Nanobody mutations at the surface of an archaeal mannose-6-phosphate isomerase

The surface that the nanobody covered on this archaeal mannose-6-phosphate isomerase was built from a short stretch of strand and the loops around it, with exposed leucines lying among charged side chains. All structures were computed, and every statement about binding came from a prediction for the interface rather than a measurement.

Target sequence: MISIFDLKEKMNEVKGKHCSPIDIALVNDQVVRMSYIDGEFHWHKHTDQDELFYILKGKLVIQLKNQQDLTLSEGQIAVIPKGLEHCPKSVEPTYVLLFEPLSLKTRGD

Starting nanobody (VHH) sequence: QVQLVETGGGLVQPGGSLRLSCTASGFTIRTKSMTWYRQAPGKQRELVAVILTEGGQKNYTDSVRGRFTISRDNTKNMVYLQMNSLKPEDTAVYYCNVLRDDSWGQGTQVTVSS

This is the structural model for those sequences.
């Protein structure tokens, strides 16, 4: 059975729950997640996993260690490579889709 | 107190079947994606199966696909792993967990040997 997932419903589910992502769908050993961000997370890294960010609504700054920050607007995608320390932040309610391995720990390793 | 307890392991011959159970207490699994992992001696713990929240989408590592079935009963706060056509390489300690959680229970030993 092929399931259809409504992102608007998922956005309502995560609204107000800063950096507390939910799992939406599986693609092989990867997961599509949604996170609500309104403020700053903490600096962390994913030693063995790349992580894709897609801005569904709002604006996200991904602070990068020893590099220029990335600013992502609605509709933009970036992949944070494994091992790179980063800290996402936003100054407005921002909804992010994440695509990443199931083993990835949200708070870092 | 949050706790996950795995049961149902044992010794079985190749080709046999076992059903593992995972009982959760101190929290509800209804809104959680749940997993089974296994760890053979001298090897890293590996993902075996995952079941997402109420939507029920499931996935398996390739070596168990078609032989193992993960399921959940949110009313009983339990997760299951039906293991059919068992092979010696399935021998491991099996662990249930919330997806991406670091806290592991004691697990349940599955031994497949002739």

Residues are numbered sequentially along each chain, not by an antibody scheme. In the starting model, the binder's CDR2 lay across the target strand, with Leu52 against target Asp23, Ala25 and Leu26, while binder Gln57 and Asn59 hydrogen-bonded to the target backbone. Binder Ser33 in CDR1 and Arg100 in CDR3 both engaged target Asp23. Binder Leu47 and Leu99 touched target Leu102, and binder Asp102 paired with target Lys105. Each variant was built on the best design so far, the reference, and compared with it.

1. Ser33→Arg, in CDR1 of the binder, was predicted to weaken binding. The serine had hydrogen-bonded to target Asp23, whereas the arginine variant could not be placed on the target with confidence. Although its charge complements an aspartate, arginine may have been too long for a spot where a small hydroxyl already reached its partner.

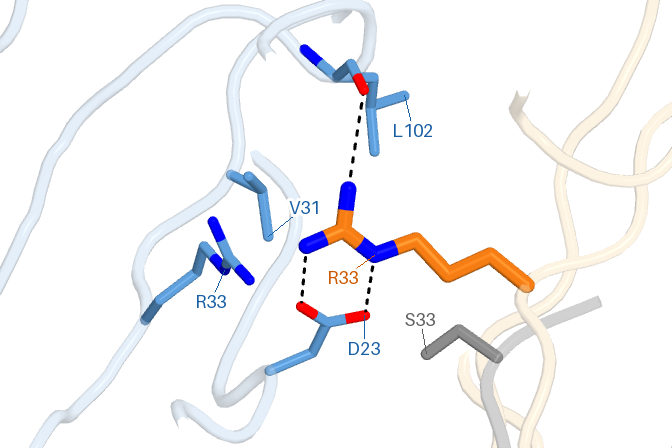
Binder Ser33→Arg near target Asp23, Val31, Arg33 and Leu102, with the old side chain in gray, the new one in orange and target residues in blue. Each close-up shows one of several predicted models, with close polar atoms joined by dashes; some don't hold up in repeat predictions, and the text doesn't count them.

2. With Ser33→Gly in the binder, predicted affinity fell. Glycine has no side chain to hydrogen-bond to target Asp23, and the model gave no reliable binding geometry. The serine's hydroxyl therefore seemed to contribute something that small size alone could not.

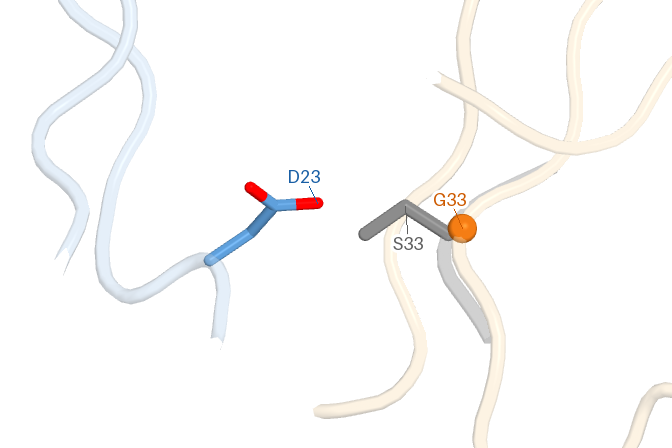
Binder Ser33→Gly beside target Asp23.

3. Gly56→Asn, in the binder's CDR2, was predicted to strengthen binding. The glycine had made no consistent contact, while the asparagine hydrogen-bonded to target Ser3, near the amino terminus. Binder Arg100 also gained a hydrogen bond to the backbone of target Leu104. The amide plausibly gave CDR2 an extra polar attachment, and this variant became the reference.

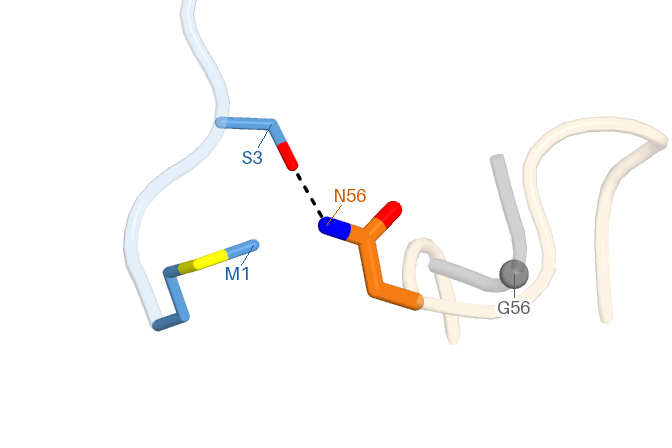
Binder Gly56→Asn with target Met1 and Ser3.

4. The modelled interface deteriorated sharply with Arg100→Phe in the binder's CDR3. The arginine had formed a salt bridge with target Asp23 and hydrogen bonds to the backbone of target Leu102 and Leu104, while lying against the like-charged target Arg33. With phenylalanine, the arrangement of the complex became uncertain. A rigid ring without hydrogen-bonding groups was probably a poor match for such polar surroundings.

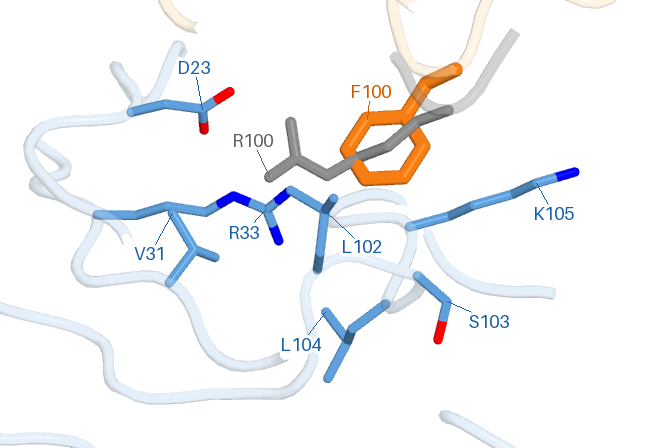
Binder Arg100→Phe among target Asp23, Val31, Arg33 and Leu102 to Lys105.

5. The binder variant Ser33→Asp scored far below the reference, and its position on the target could not be established. The mutation put a carboxylate where a hydroxyl had bonded to target Asp23, so repulsion between the acids was a likely cause.

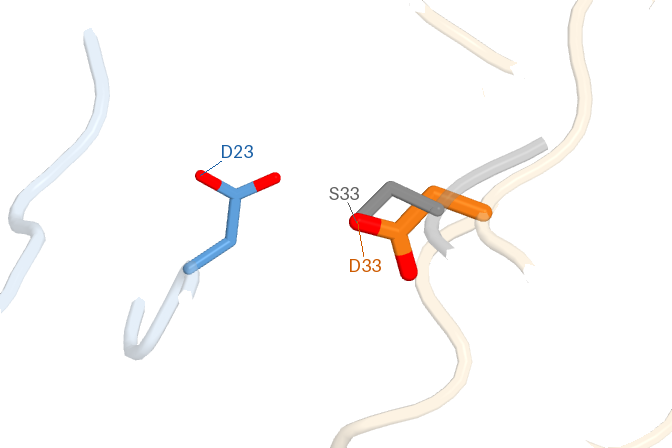
Binder Ser33→Asp next to target Asp23.

6. Leu99→Ile, in the binder's CDR3, was expected to reduce affinity greatly. The leucine had rested against target Leu102, and no dependable complex emerged with its isomer. Isoleucine is similarly hydrophobic but branches next to the backbone, which suggested that shape or local loop conformation mattered here.

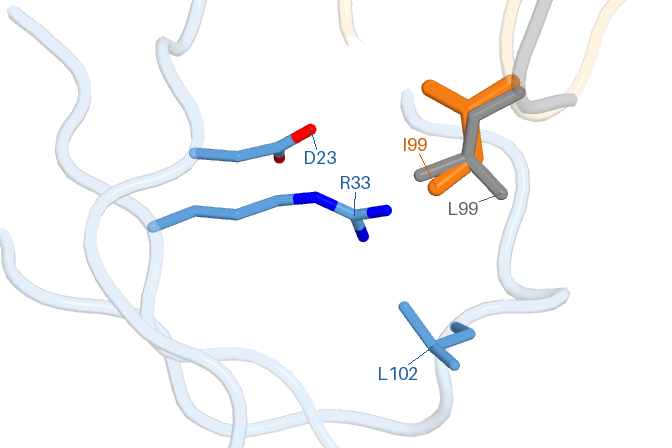
Binder Leu99→Ile near target Asp23, Arg33 and Leu102.

7. Predicted affinity fell steeply with Asp102→Tyr in the binder's CDR3. The aspartate had formed a salt bridge with target Lys105, which a neutral tyrosine cannot reproduce. Losing that charge pair may have been responsible, though the variant's model was too uncertain to show what the ring did instead.

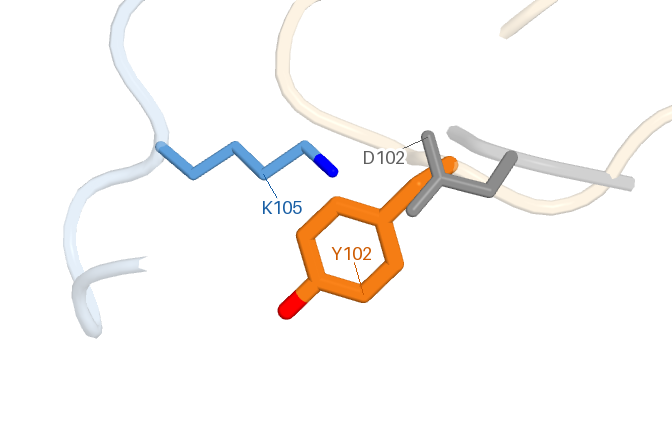
Binder Asp102→Tyr beside target Lys105.

8. With Asn59→Phe in the binder's CDR2, the modelled interface improved. The asparagine's hydrogen bond to the backbone of target Asn28 gave way to a ring lying against target Asn28, Asp29 and Leu102. Binder Val50 switched its contact from target Leu26 to Leu102, and binder Arg100 lost its hydrogen bond to the Leu102 backbone. Burying more surface around this leucine apparently outweighed the lost polar contacts. The variant, carrying both Asn56 and Phe59, became the reference.

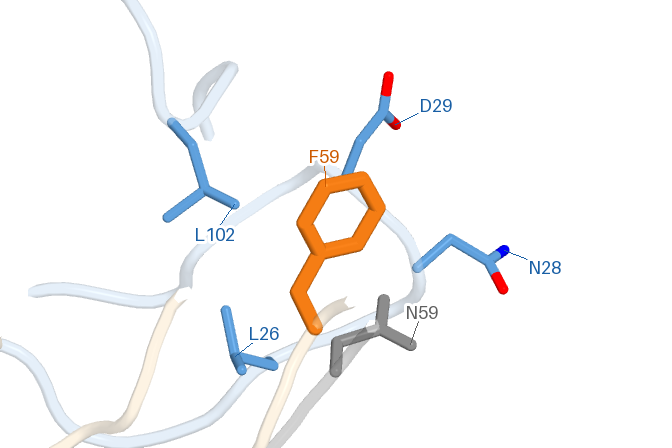
Binder Asn59→Phe with target Leu26, Asn28, Asp29 and Leu102.

9. Ser33→Arg, now made in the binder containing Asn56 and Phe59, scored below the reference. In place of the serine's hydrogen bond, the arginine formed a salt bridge with target Asp23, and it also touched target Leu102 and bonded to its backbone. However, it came close to the positive charge of target Arg33, and binder Arg100 lost both its own salt bridge to Asp23 and its packing against that target arginine. The long side chain seemed to compete with a neighbor in an already positive region.

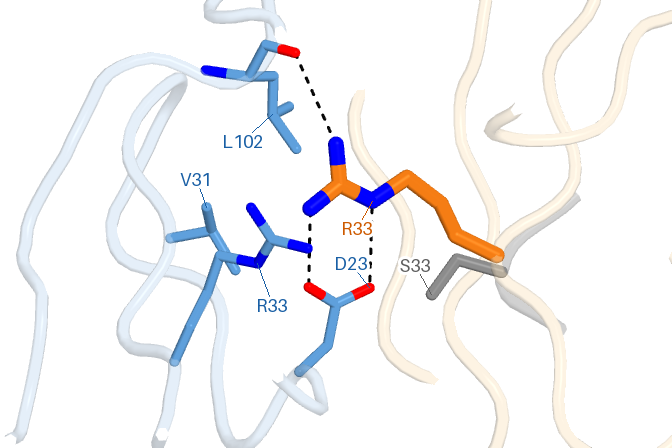
Binder Ser33→Arg among target Asp23, Val31, Arg33 and Leu102.

10. Asp102→Tyr, repeated in the binder with Phe59 present, was predicted to weaken binding. This time the tyrosine could be seen lying against target Lys105, where the aspartate had made a salt bridge. Contact with a ring appeared to be an inadequate substitute for charge pairing.

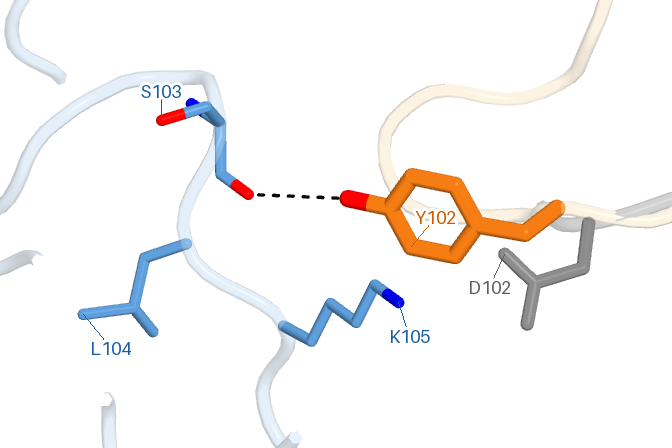
Binder Asp102→Tyr alongside target Ser103, Leu104 and Lys105.

11. The charge reversal Glu54→Arg, in the binder's CDR2, scored far below the reference. The glutamate had paired with Lys10 on a target helix while sitting near target Glu13. Arginine inverted this arrangement, pairing with Glu13 and approaching the like charge of Lys10. Binder Gly55 also lost its backbone hydrogen bond to target Ser3, and binder Arg100 exchanged its hydrogen bond to target Leu104 for simple packing. The two salt bridges were evidently not interchangeable, perhaps because the new one disturbed the seating of the loop.

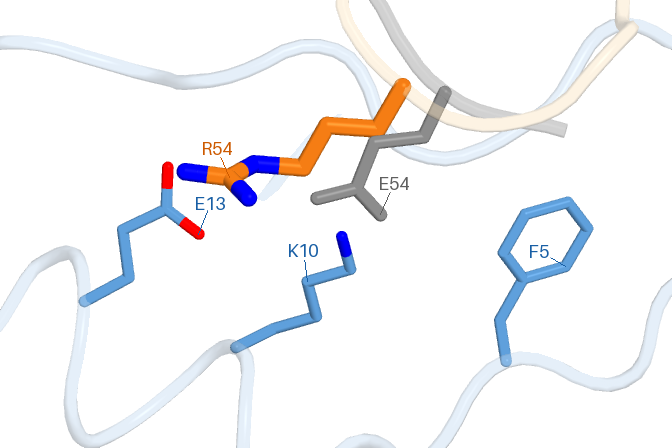
Binder Glu54→Arg near target Phe5, Lys10 and Glu13.

12. Gly55→Arg, in the binder's CDR2, left predicted affinity about the same. The glycine had bonded to target Ser3 through its backbone. The arginine hydrogen-bonded to Ser3 and the backbone of target Ile4, and lay against target Phe5. Binder Glu54 also reached Phe5 and binder Arg100 regained its bond to the target Leu102 backbone, but binder Leu52 lost contact with target Ala25. That loss, or the cost of ordering a flexible side chain, may have offset the gains. The reference kept its glycine.

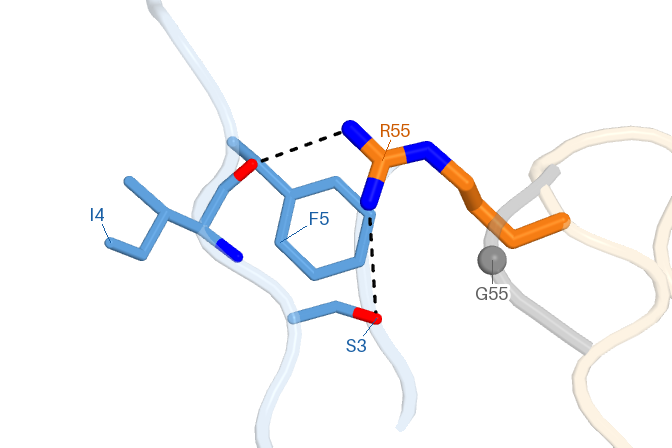
Binder Gly55→Arg with target Ser3, Ile4 and Phe5.

13. The binder variant Asp102→Glu scored about level with the reference. Glutamate preserved the salt bridge to target Lys105 and added some packing against it. Taken with the tyrosine variants, this suggested that negative charge mattered more than exact length. The aspartate was retained.

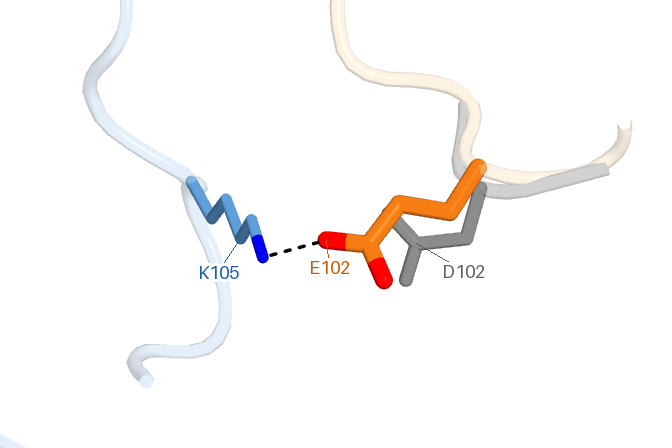
Binder Asp102→Glu beside target Lys105.

14. Val50→Phe, in the binder's CDR2, was predicted to weaken binding severely. The valine had sat against target Leu102, and with phenylalanine the model failed to settle on a convincing complex. Since binder Phe59 already touched the same leucine, there may have been no room for another ring.

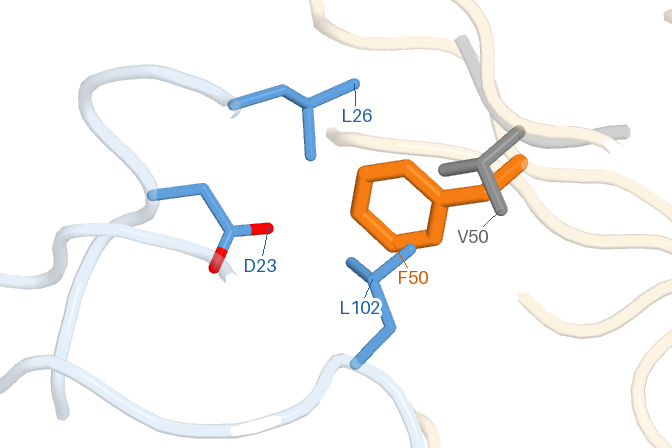
Binder Val50→Phe near target Asp23, Leu26 and Leu102.

15. Ser33→Asn in the binder was expected to reduce affinity. Like the serine, the asparagine hydrogen-bonded to target Asp23, but contacts changed elsewhere. Binder Leu52 lost target Ala25 and binder Gly55 lost its bond to target Ser3, while binder Glu54 gained target Phe5 and binder Arg100 gained target Lys105 and a bond to the Leu102 backbone. The larger amide may have nudged the binder into a less favorable fit. All the substitutions at this position were consistent with a need for a donor as compact as serine.

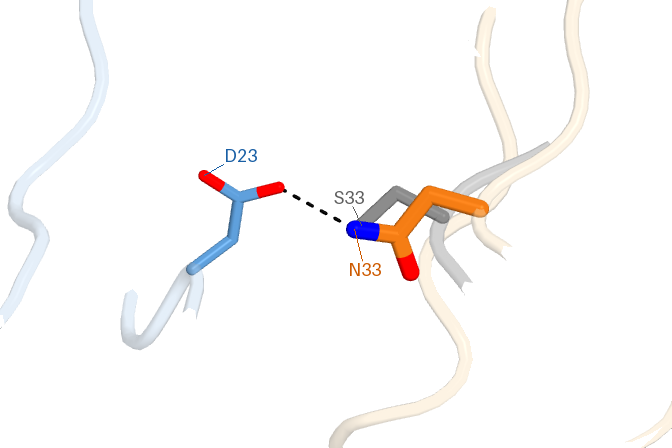
Binder Ser33→Asn next to target Asp23.

16. With Leu99→Pro in the binder's CDR3, the modelled interface deteriorated markedly, and the binder's placement became unreliable. In the reference, the leucine only grazed target Asp23 and Leu102, so its contacts did not explain a loss this large. Proline, like isoleucine, restricts the backbone, and both may have altered the shape of CDR3.

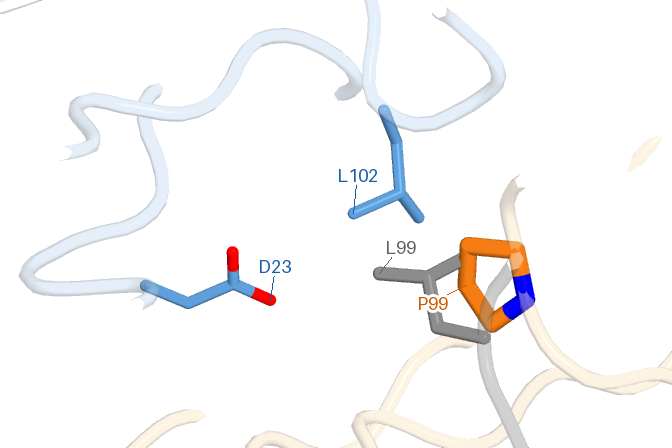
Binder Leu99→Pro near target Asp23 and Leu102.

17. Predicted affinity rose with Arg100→Gln in the binder's CDR3. The arginine had paired with target Asp23 and bonded to the backbone of target Leu104, but it had also pressed against target Arg33. The glutamine instead lay along target Lys105, bonded to it through its own backbone, and hydrogen-bonded to both the backbone and side chain of target Thr106. A neutral amide presumably relieved the repulsion while retaining a capacity for hydrogen bonding that phenylalanine lacked. This variant became the reference.

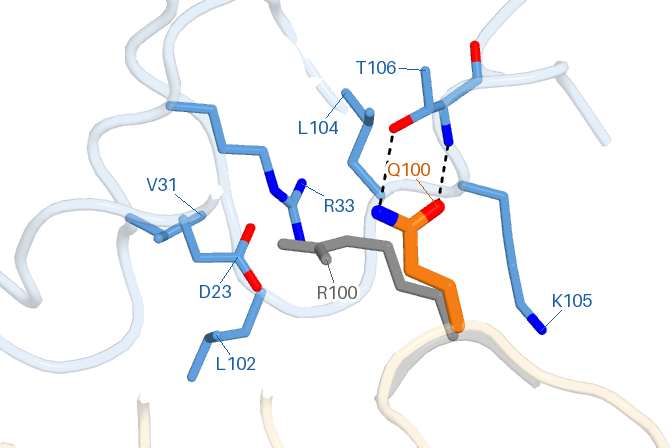
Binder Arg100→Gln among target Asp23, Val31, Arg33, Leu102, Leu104, Lys105 and Thr106.

The best design overall combined Gly56→Asn, Asn59→Phe and Arg100→Gln. It scored far above the starting nanobody, although its interface was predicted with only moderate confidence.

Final nanobody sequence: QVQLVETGGGLVQPGGSLRLSCTASGFTIRTKSMTWYRQAPGKQRELVAVILTEGNQKFYTDSVRGRFTISRDNTKNMVYLQMNSLKPEDTAVYYCNVLQDDSWGQGTQVTVSS

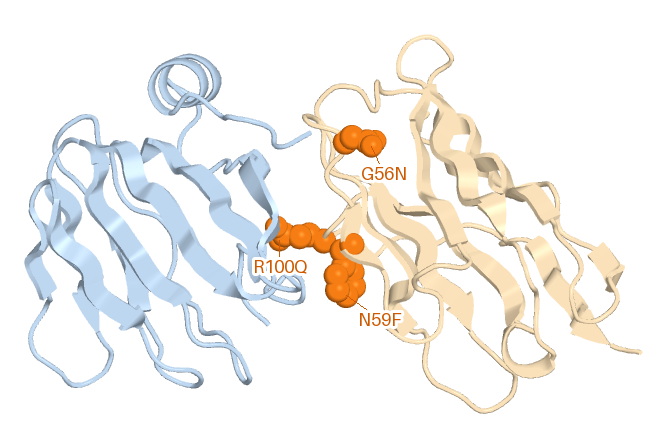
The final complex, with the target in pale blue, the binder in pale orange and the side chains that differ from the start as orange spheres.

At the center of this surface, the predictions favored a small hydroxyl at binder position 33, facing target Asp23, surrounded by closely fitted nonpolar residues. Binder Leu52 covered target Asp23, Ala25 and Leu26, while binder Val50 and the aromatic Phe59 met target Leu102. Binder Gln57, which was never varied, bonded to the backbone of target Ile24 and Leu26.

Around the edge, they favored an acid at binder position 54 for target Lys10, either acid at binder position 102 for target Lys105, and a neutral hydrogen-bonding side chain at binder position 100 for target Lys105 and Thr106. Asparagine was preferred to glycine at binder position 56, although its bond to target Ser3 was not among the final contacts. That serine bonded to the backbone of binder Gly55, a position where arginine was tolerated without benefit.

The predictions disfavored extra positive charge near target Arg33 or Lys10, an acid facing target Asp23, aromatic rings at binder positions 50, 100 and 102, and backbone-restricting replacements for binder Leu99. Fit and the surrounding charges appeared to count for more than the mere addition of a contact.